# A minibinder on the surface of an RNase H domain

The starting design is a helical minibinder of 66 residues that lays its first and third helices, with some neighboring loops, against an RNase H type-1 domain-containing protein. Every structure described here is a computational prediction, and every outcome is calculated from the modelled interface rather than measured.

Target sequence: MRHTFMMQKIFVNADGGARGNPGPAAVGIVIYDEQKNLVECYKAYIGETTNNVAEYMALIKALQLAANHTRDEVHVFMDSELVIKQMKGHYRVKASHLLAFFEEAKKCERIFRKVVYTNVSRNTAFQVAADQLVNDALDET

Starting binder: QEKRERLHELLSELIRNWRSEDFSAEKREKLAAEILELAKELGEDPDEFRQAVQGLMHNPERTTIQ

Modelled complex:
């Protein structure tokens, strides 16, 4: 088998946001290593949707991208308390339209040995970077 | 109950494949239409499901990761 290089641990900040709720929306994702070296950035305009849908889309894309870099440990940071607490099992997903997003995120999570979720302020450095990617995607449309 | 499971399955498929190059715009539109019809039959809020689906339809073949 050919040599495959995978990191043991990576860190991801993800942001999904809309201008209005609902409104034009985008996702922004920053992936970095333990030394805080940038590994990958991603941004995408996603049309008109709600903030919570955009946050889940950001989470799902972040986990999909993370799978290209590790199968071991991923640390996920988001400024969405709702999404983070739902993924940690602290809040139930009651909105029927969000259930499929939640379940798809859980499927992505199972790719890894361990996923750690932390709710962070939007003012933390890599969350600011993820937010800037959201704004960049919105401004480019 | 069977319609609700179907709705979940279709929405999961659309979510899994958002921005996938192997998933055509026509297929996305067909899934979206079925999802919205099932949501209506189940008495779900049409705006909530329309908004969820719209987020999954945009720009499936045009975005490049940097």
């Amino acid at each position: 088998m050919r040599h495959t290089f995978m990191m043991q641990k990576i860190f991801v900040n993800a942001d999904g946001g809309a201008r209005g709720n609902p409104g034009p929306a985008a996702v922004g994702i920053v992936i970095y290593d333990e030394q805080k070296n940038l590994v990958e950035c991603y941004k995408a305009y996603i049309g008109e949707t709600t903030n919570n849908v955009a946050e889940y889309m950001a989470l799902i894309k972040a986990l999909q991208l993370a799978a290209n870099h590790t199968r071991d440990e991923v640390h996920v940071f988001m400024d969405s308390e709702l999404v983070i607490k739902q993924m940690k099992g602290h809040y139930r997903v009651k909105a029927s339209h969000l259930l499929a997003f939640f379940e798809e995120a859980k499927k992505c999570e199972r790719i890894f040995r361990k996923v750690v979720y932390t709710n962070v302020s939007r003012n933390t450095a890599f969350q600011v970077a993820a937010d800037q990617l959201v704004n960049d995607a919105l401004d480019e449309t | 109950q069977e319609k609700r499971e179907r709705l979940h399955e279709l929405l999961s498929e659309l979510i899994r494949n958002w921005r996938s190059e192997d998933f055509s715009a026509e297929k996305r539109e067909k899934l979206a239409a079925e999802i919205l019809e099932l949501a209506k039959e189940l008495g779900e809020d049409p705006d909530e499901f329309r908004q969820a689906v719209q987020g999954l339809m945009h720009n499936p073949e045009r975005t490049t990761i940097q």

On binder helix 1, H8, L11 and I15 gather around target A100, with I15 also reaching target F101, while binder R16 forms a salt bridge to target E104. In the following loop, binder W18 lies against target I46, M57 and K61. Helix 3 sets F49 against target S96 and H97, Q51 beside target P22, T49 and T50, and A52 and L56 on target F101. Each candidate is made from, and compared with, the best design so far, which is called the baseline.

## The tail and the central contacts

The first candidate, T63S, leaves predicted binding essentially unchanged. Position 63 is in the binder's C-terminal tail, where neither threonine nor serine makes a lasting contact with the target, so the lost methyl group seems to have no role at the interface. The starting design remains the baseline.

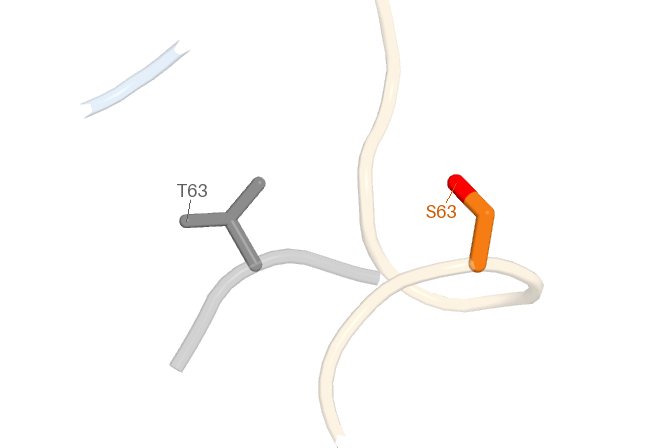
T63S, with the old binder superposed on the new pose and no target residue near enough to draw; close-ups show old side chains in gray, new ones in orange and target residues in blue. Here and below, any dashes link polar atoms that lie close in one sampled model; a bond that most other predictions lack is treated as absent in the text.

With I15L and L56E together, the modelled interface deteriorates sharply. In the baseline, binder I15 rests on target A100, F101 and E104, and binder L56 on target M57 and F101, so helices 1 and 3 converge on the same aromatic ring. The candidate cannot be placed reliably, which leaves its contacts unknown. Burying a carboxylate against methionine and phenylalanine is the likelier problem, although the altered branching at position 15 could also contribute.

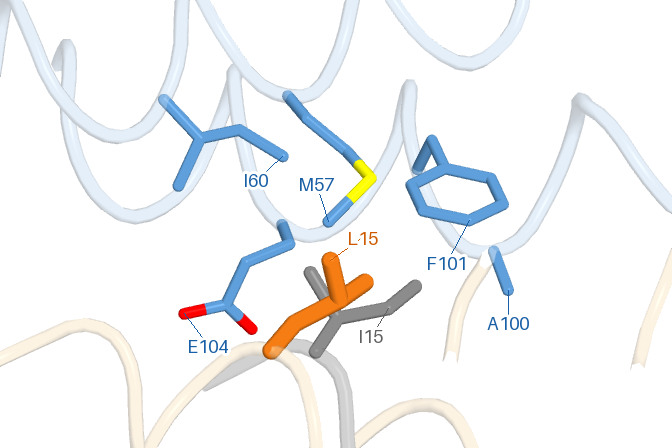
I15L, shown with target M57, I60, A100, F101 and E104.

The candidate carrying R16Y and W18L is predicted to bind more weakly. It has no dependable binding geometry, so the explanation must come from the baseline. Tyrosine cannot reproduce the salt bridge from binder R16 to target E104, and leucine offers much less surface than the indole that binder W18 spreads over target I46, M57 and K61. Either loss could account for the result.

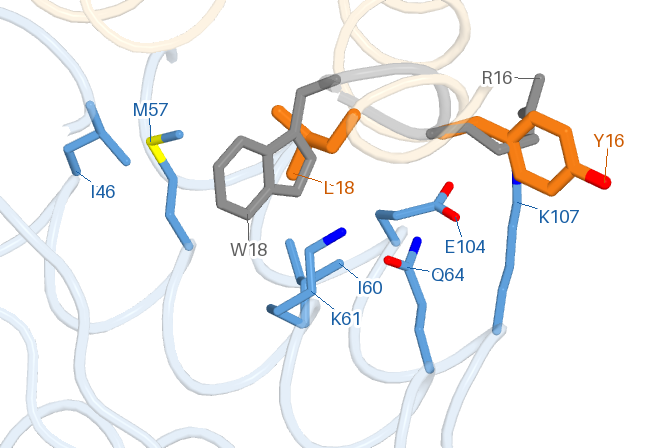
W18L and R16Y, with target residues including I46, M57, K61, E104 and K107.

Combining F49H with I65L is computed to be unfavorable. Binder F49, on helix 3, leans against target S96 and H97, whereas I65 lies in the tail with no settled partner. The candidate's placement is uncertain. Suspicion falls mainly on the smaller, more polar ring at position 49, but neither mutation is tested alone.

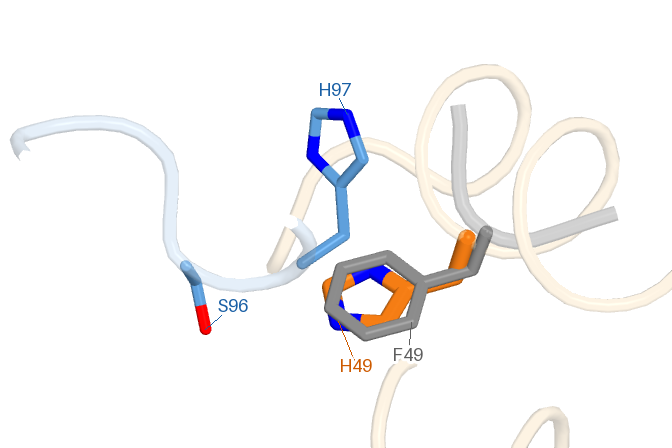
F49H beside target S96 and H97.

S12A with A52Q gives a candidate predicted to bind much more weakly. Binder S12, on helix 1, only grazes target A100 and E104, while the methyl group of binder A52 sits directly on target F101. No trustworthy model of the new complex emerges. A reasonable inference is that glutamine is too long and polar for a spot where helix 3 comes so close to the target.

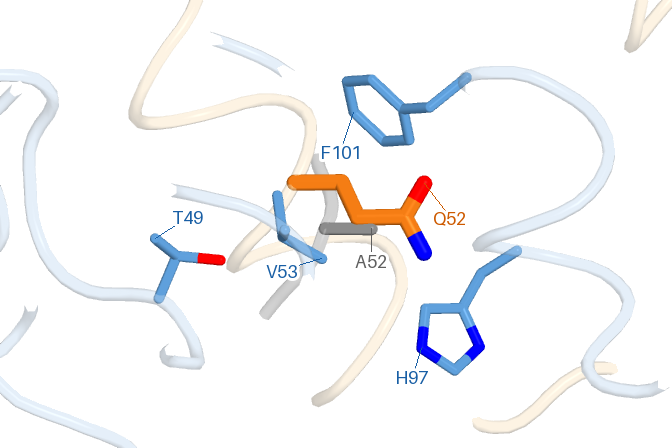
A52Q among target T49, V53, H97 and F101.

Pairing A52E with H58L is computed to be strongly unfavorable, and again the binder's position cannot be established. Glutamate replaces the alanine on target F101, and leucine replaces a loop histidine that lies along target Y45, I46 and G47. Both candidates with a longer, polar side chain at binder position 52 fare badly, which suggests a need for something small and nonpolar there, though each carries a second mutation.

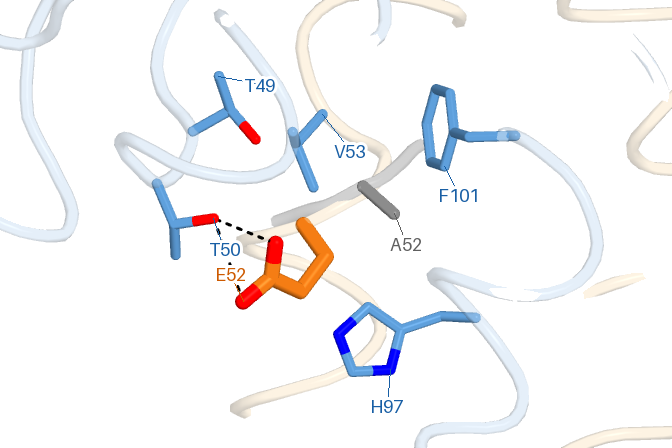
A52E with target T49, T50, V53, H97 and F101.

## The loops along the target strand

On its own, H58S makes no appreciable difference to predicted binding. The histidine's packing along target Y45, I46 and G47 shrinks to a faint touch between serine and Y45, while binder W18 picks up target V27. That gain may compensate, or the histidine may simply contribute little. The result points further toward A52E as the trouble in the previous pair, although serine is an imperfect guide to leucine. H58 stays in the baseline.

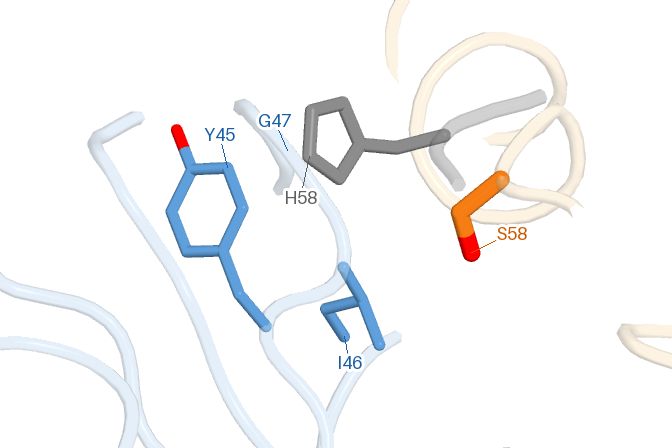
H58S alongside target Y45, I46 and G47.

When R19K and I65W are introduced together, the modelled interface deteriorates. Binder R19, in the loop after helix 1, rests on target A44 in the baseline, and binder I65 has no persistent contact. Lysine keeps the charge but lacks arginine's flat guanidinium group, and tryptophan adds a bulky ring to the tail. Without a reliable structure for the candidate, the contacts do not reveal which matters.

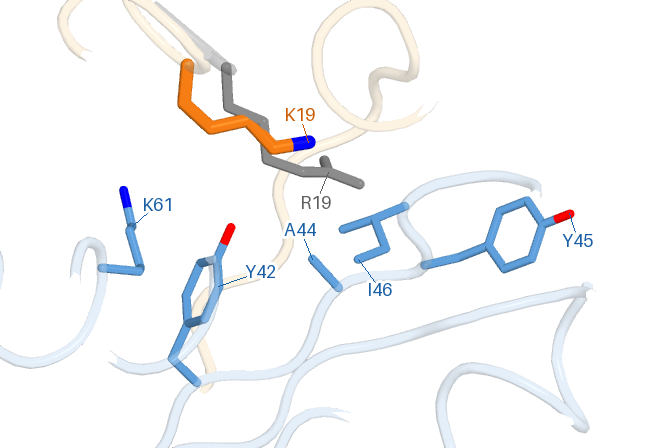
R19K near target Y42, A44, Y45, I46 and K61.

## Helix 3 and the end of the strand

The Q51Y candidate is predicted to bind more tightly and becomes the baseline. Binder Q51 packs against target P22 and T50; the tyrosine packs against P22 and T49 and preserves the backbone hydrogen bond to T49. Aromatic rings sit well on proline, which may explain the gain. Elsewhere, binder H8 acquires a hydrogen bond to target E103 and binder R19 leaves target A44, so the effect need not be wholly local.

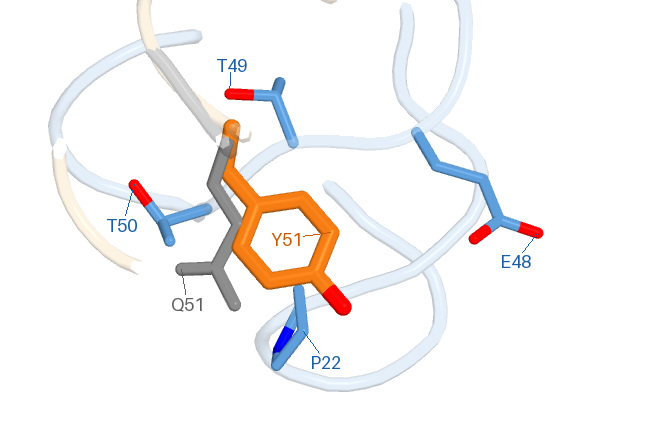
Q51Y with target P22, E48, T49 and T50.

With Y51L and G55A, the modelled interface improves greatly, and both mutations pass into the baseline. Binder L51 retains the tyrosine's packing on target P22 and T49 and the backbone hydrogen bond, so those contacts do not require a ring. One helical turn along, binder G55 only skims the target, but A55 settles against target I46, T49 and M57. Binder W18 also gains a backbone hydrogen bond to target K61.

The added methyl group plausibly fills a small, largely hydrophobic hollow, and alanine also stabilizes a helix better than glycine does. That makes G55A an attractive explanation, but its share cannot be separated from that of Y51L.

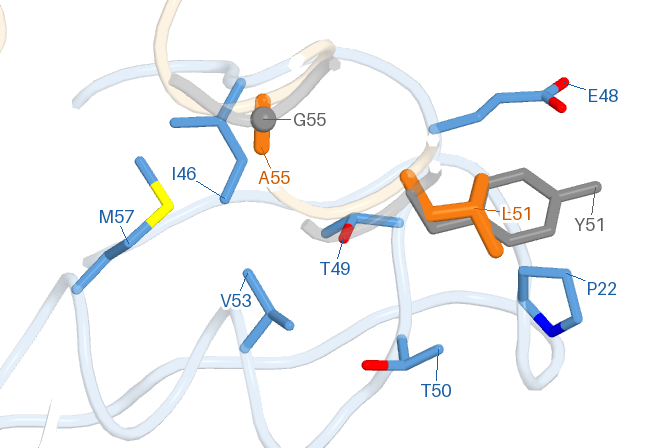
Y51L and G55A, with target residues including P22, I46, T49 and M57.

Against this new baseline, Q54R is computed to be unfavorable. Binder Q54, on helix 3, makes a hydrogen bond to the backbone of target E48; arginine loses it and merely brushes target I46. A positive charge near a glutamate might look appealing, but no salt bridge forms. The reach and geometry of the glutamine amide appear to be what suits this site.

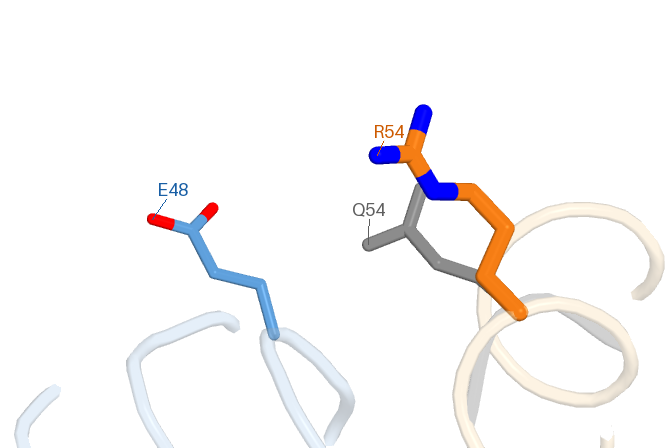
Q54R next to target E48.

## The rim and the tail

E21P is neutral for predicted binding and is not adopted. The position lies in the binder loop after helix 1, and neither side chain engages the target in any sustained way. The loop apparently accommodates both the loss of a charge and a more restricted backbone.

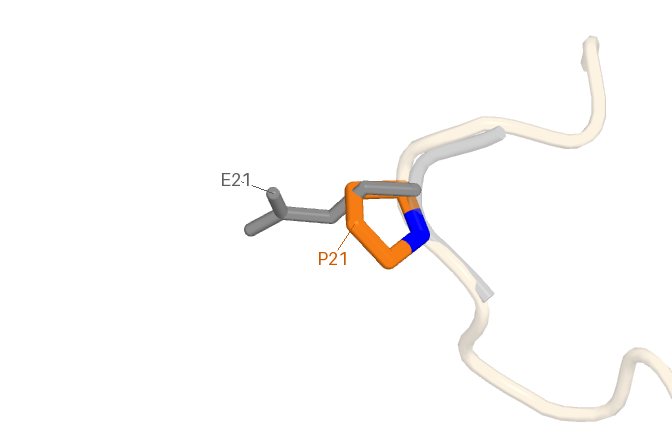
E21P, with no target residue close enough to be drawn.

The candidate with H8F and T63S is computed to be about level with the baseline, which stays as it is. Binder H8 lies against target L99, A100 and E103, whereas phenylalanine keeps only L99; binder position 63 remains free of the target. A more hydrophobic contact may offset the narrower footprint, or this end of helix 1 may be undemanding.

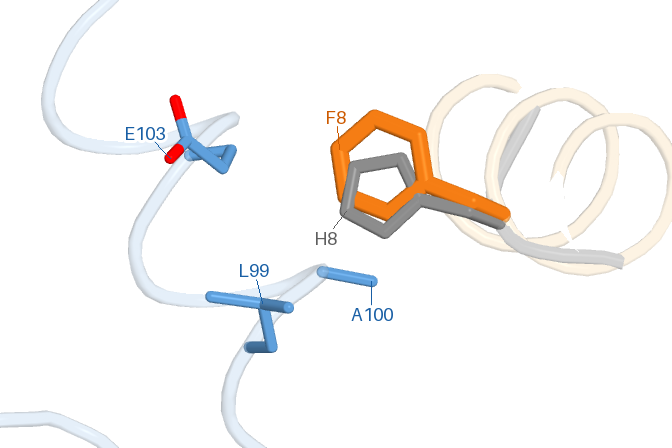
H8F with target L99, A100 and E103.

Making T63S and T64I together also leaves the modelled interface about as good as before. Binder residue 64 grazes target Y42 as either threonine or isoleucine, and binder S63 now just reaches the same ring. Such glancing contacts probably bury too little surface to reward a more hydrophobic side chain, and neither mutation is kept.

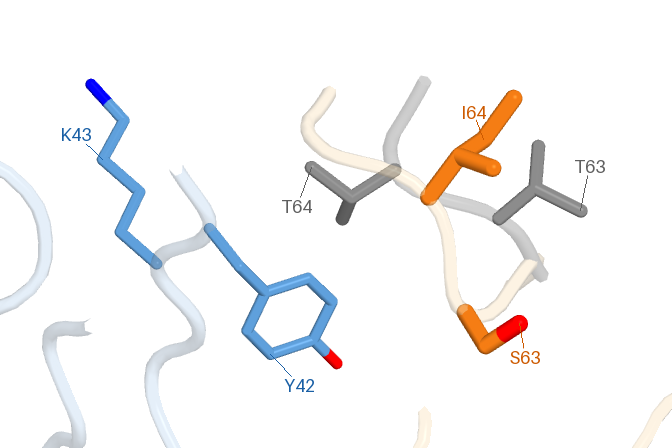
T63S and T64I near target Y42 and K43.

## The C-terminal end of helix 3

Q54R combined with T64I is predicted to bind more weakly. Arginine again gives up the hydrogen bond to the backbone of target E48 for a marginal contact with target I46, and binder I64 loses the threonine's light touch on target Y42. Binder L51 gains packing on target E48, evidently too little to compensate. The earlier single mutation suggests that Q54R is responsible.

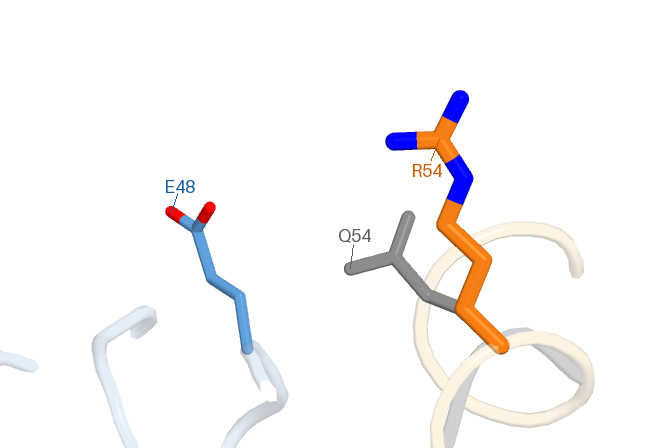
Q54R and target E48 in the candidate that also carries T64I.

With L56W alone, the modelled interface deteriorates severely. Binder L56 fits against target M57 and F101, and the tryptophan variant cannot be positioned with any certainty. Hydrophobic character alone is therefore not enough here. The indole is probably too large for the space between helix 3 and the target.

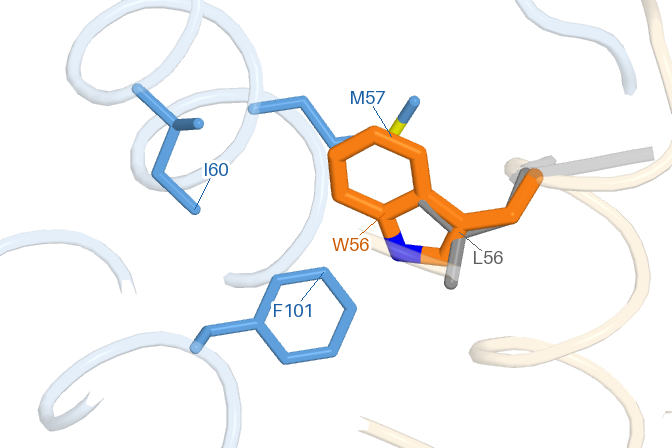
L56W among target M57, I60 and F101.

The pairing of Q54R and T63S is computed to be unfavorable. Binder R54 only skims target I46 and E48, without the glutamine's hydrogen bond, and binder W18 loses its backbone hydrogen bond to target K61. Binder position 63 has no stable partner before or after. Since T63S is neutral alone and every Q54R candidate falls behind, the arginine is the likely cause.

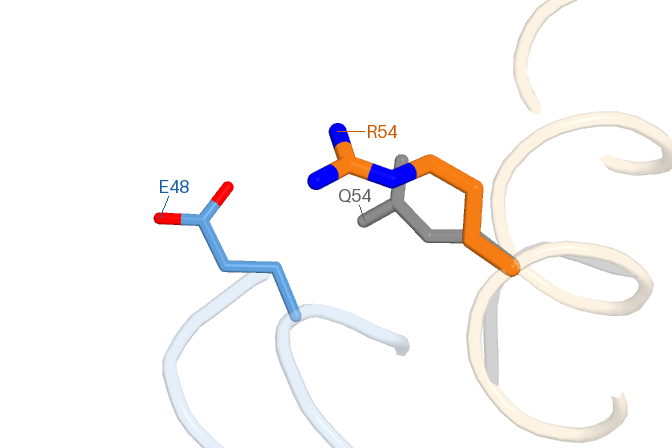
Q54R and target E48 in the candidate that also carries T63S.

The L56K candidate is predicted to bind far more weakly. The leucine's packing on target M57 and F101 disappears, and binder K56 instead makes a main-chain hydrogen bond with the backbone of target I46. The changes spread widely: binder L11, W18 and L51 gain contacts with target H97, I60 and T50, respectively, while binder I15 loses target I60, and binder R16 loses both its backbone hydrogen bond to target Q64 and its salt bridge to target E104. The binder seems to shift to avoid burying a charge, a reading that also fits the earlier candidate containing L56E.

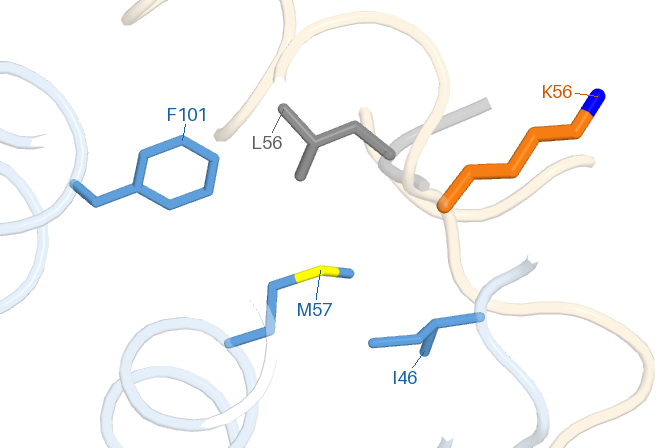
L56K with target I46, M57 and F101.

## The interface as a whole

The best design is the baseline established by Y51L and G55A, which differs from the start by Q51L and G55A. It is predicted to bind far more tightly than the starting design, and its interface is modelled with confidence.

Final binder: QEKRERLHELLSELIRNWRSEDFSAEKREKLAAEILELAKELGEDPDEFRLAVQALMHNPERTTIQ

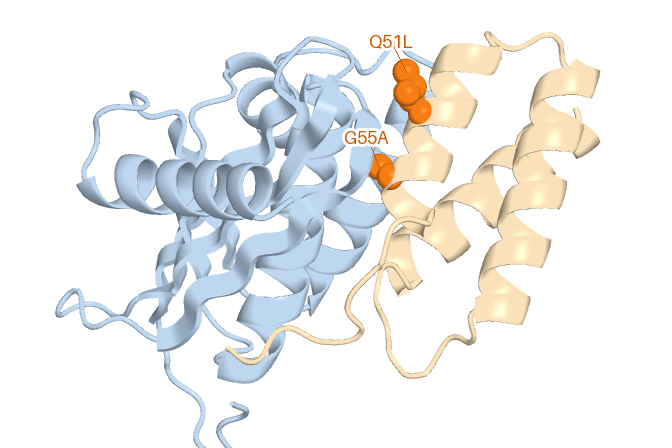
The final complex, with the target in pale blue, the binder in pale orange and the side chains that differ from the start as orange spheres.

The predictions favor a binder that closely covers the hydrophobic surface formed by target I46, M57 and F101. Binder I15, W18, A52, A55 and L56 carry that coverage, and size appears to matter as much as hydrophobicity. The clearest case is position 56, where leucine is strongly preferred to either a bulky ring or a charge. Paired mutations suggest, less directly, keeping alanine at 52 and 55, isoleucine at 15 and a broad aromatic side chain at 18.

Around that center, the models favor a side chain with a good nonpolar surface at binder position 51, such as leucine or tyrosine, against target P22 and T49, and glutamine at 54 to bond with the backbone of target E48. Binder F49 on target H97 and the salt bridge from binder R16 to target E104 look worth preserving, though neither is tested in isolation. Binder positions 8, 21, 58, 63 and 64 each accept a substitution with little computed effect. The changes the predictions discourage are arginine at 54, long polar side chains at 52, and charge or extra bulk at 56.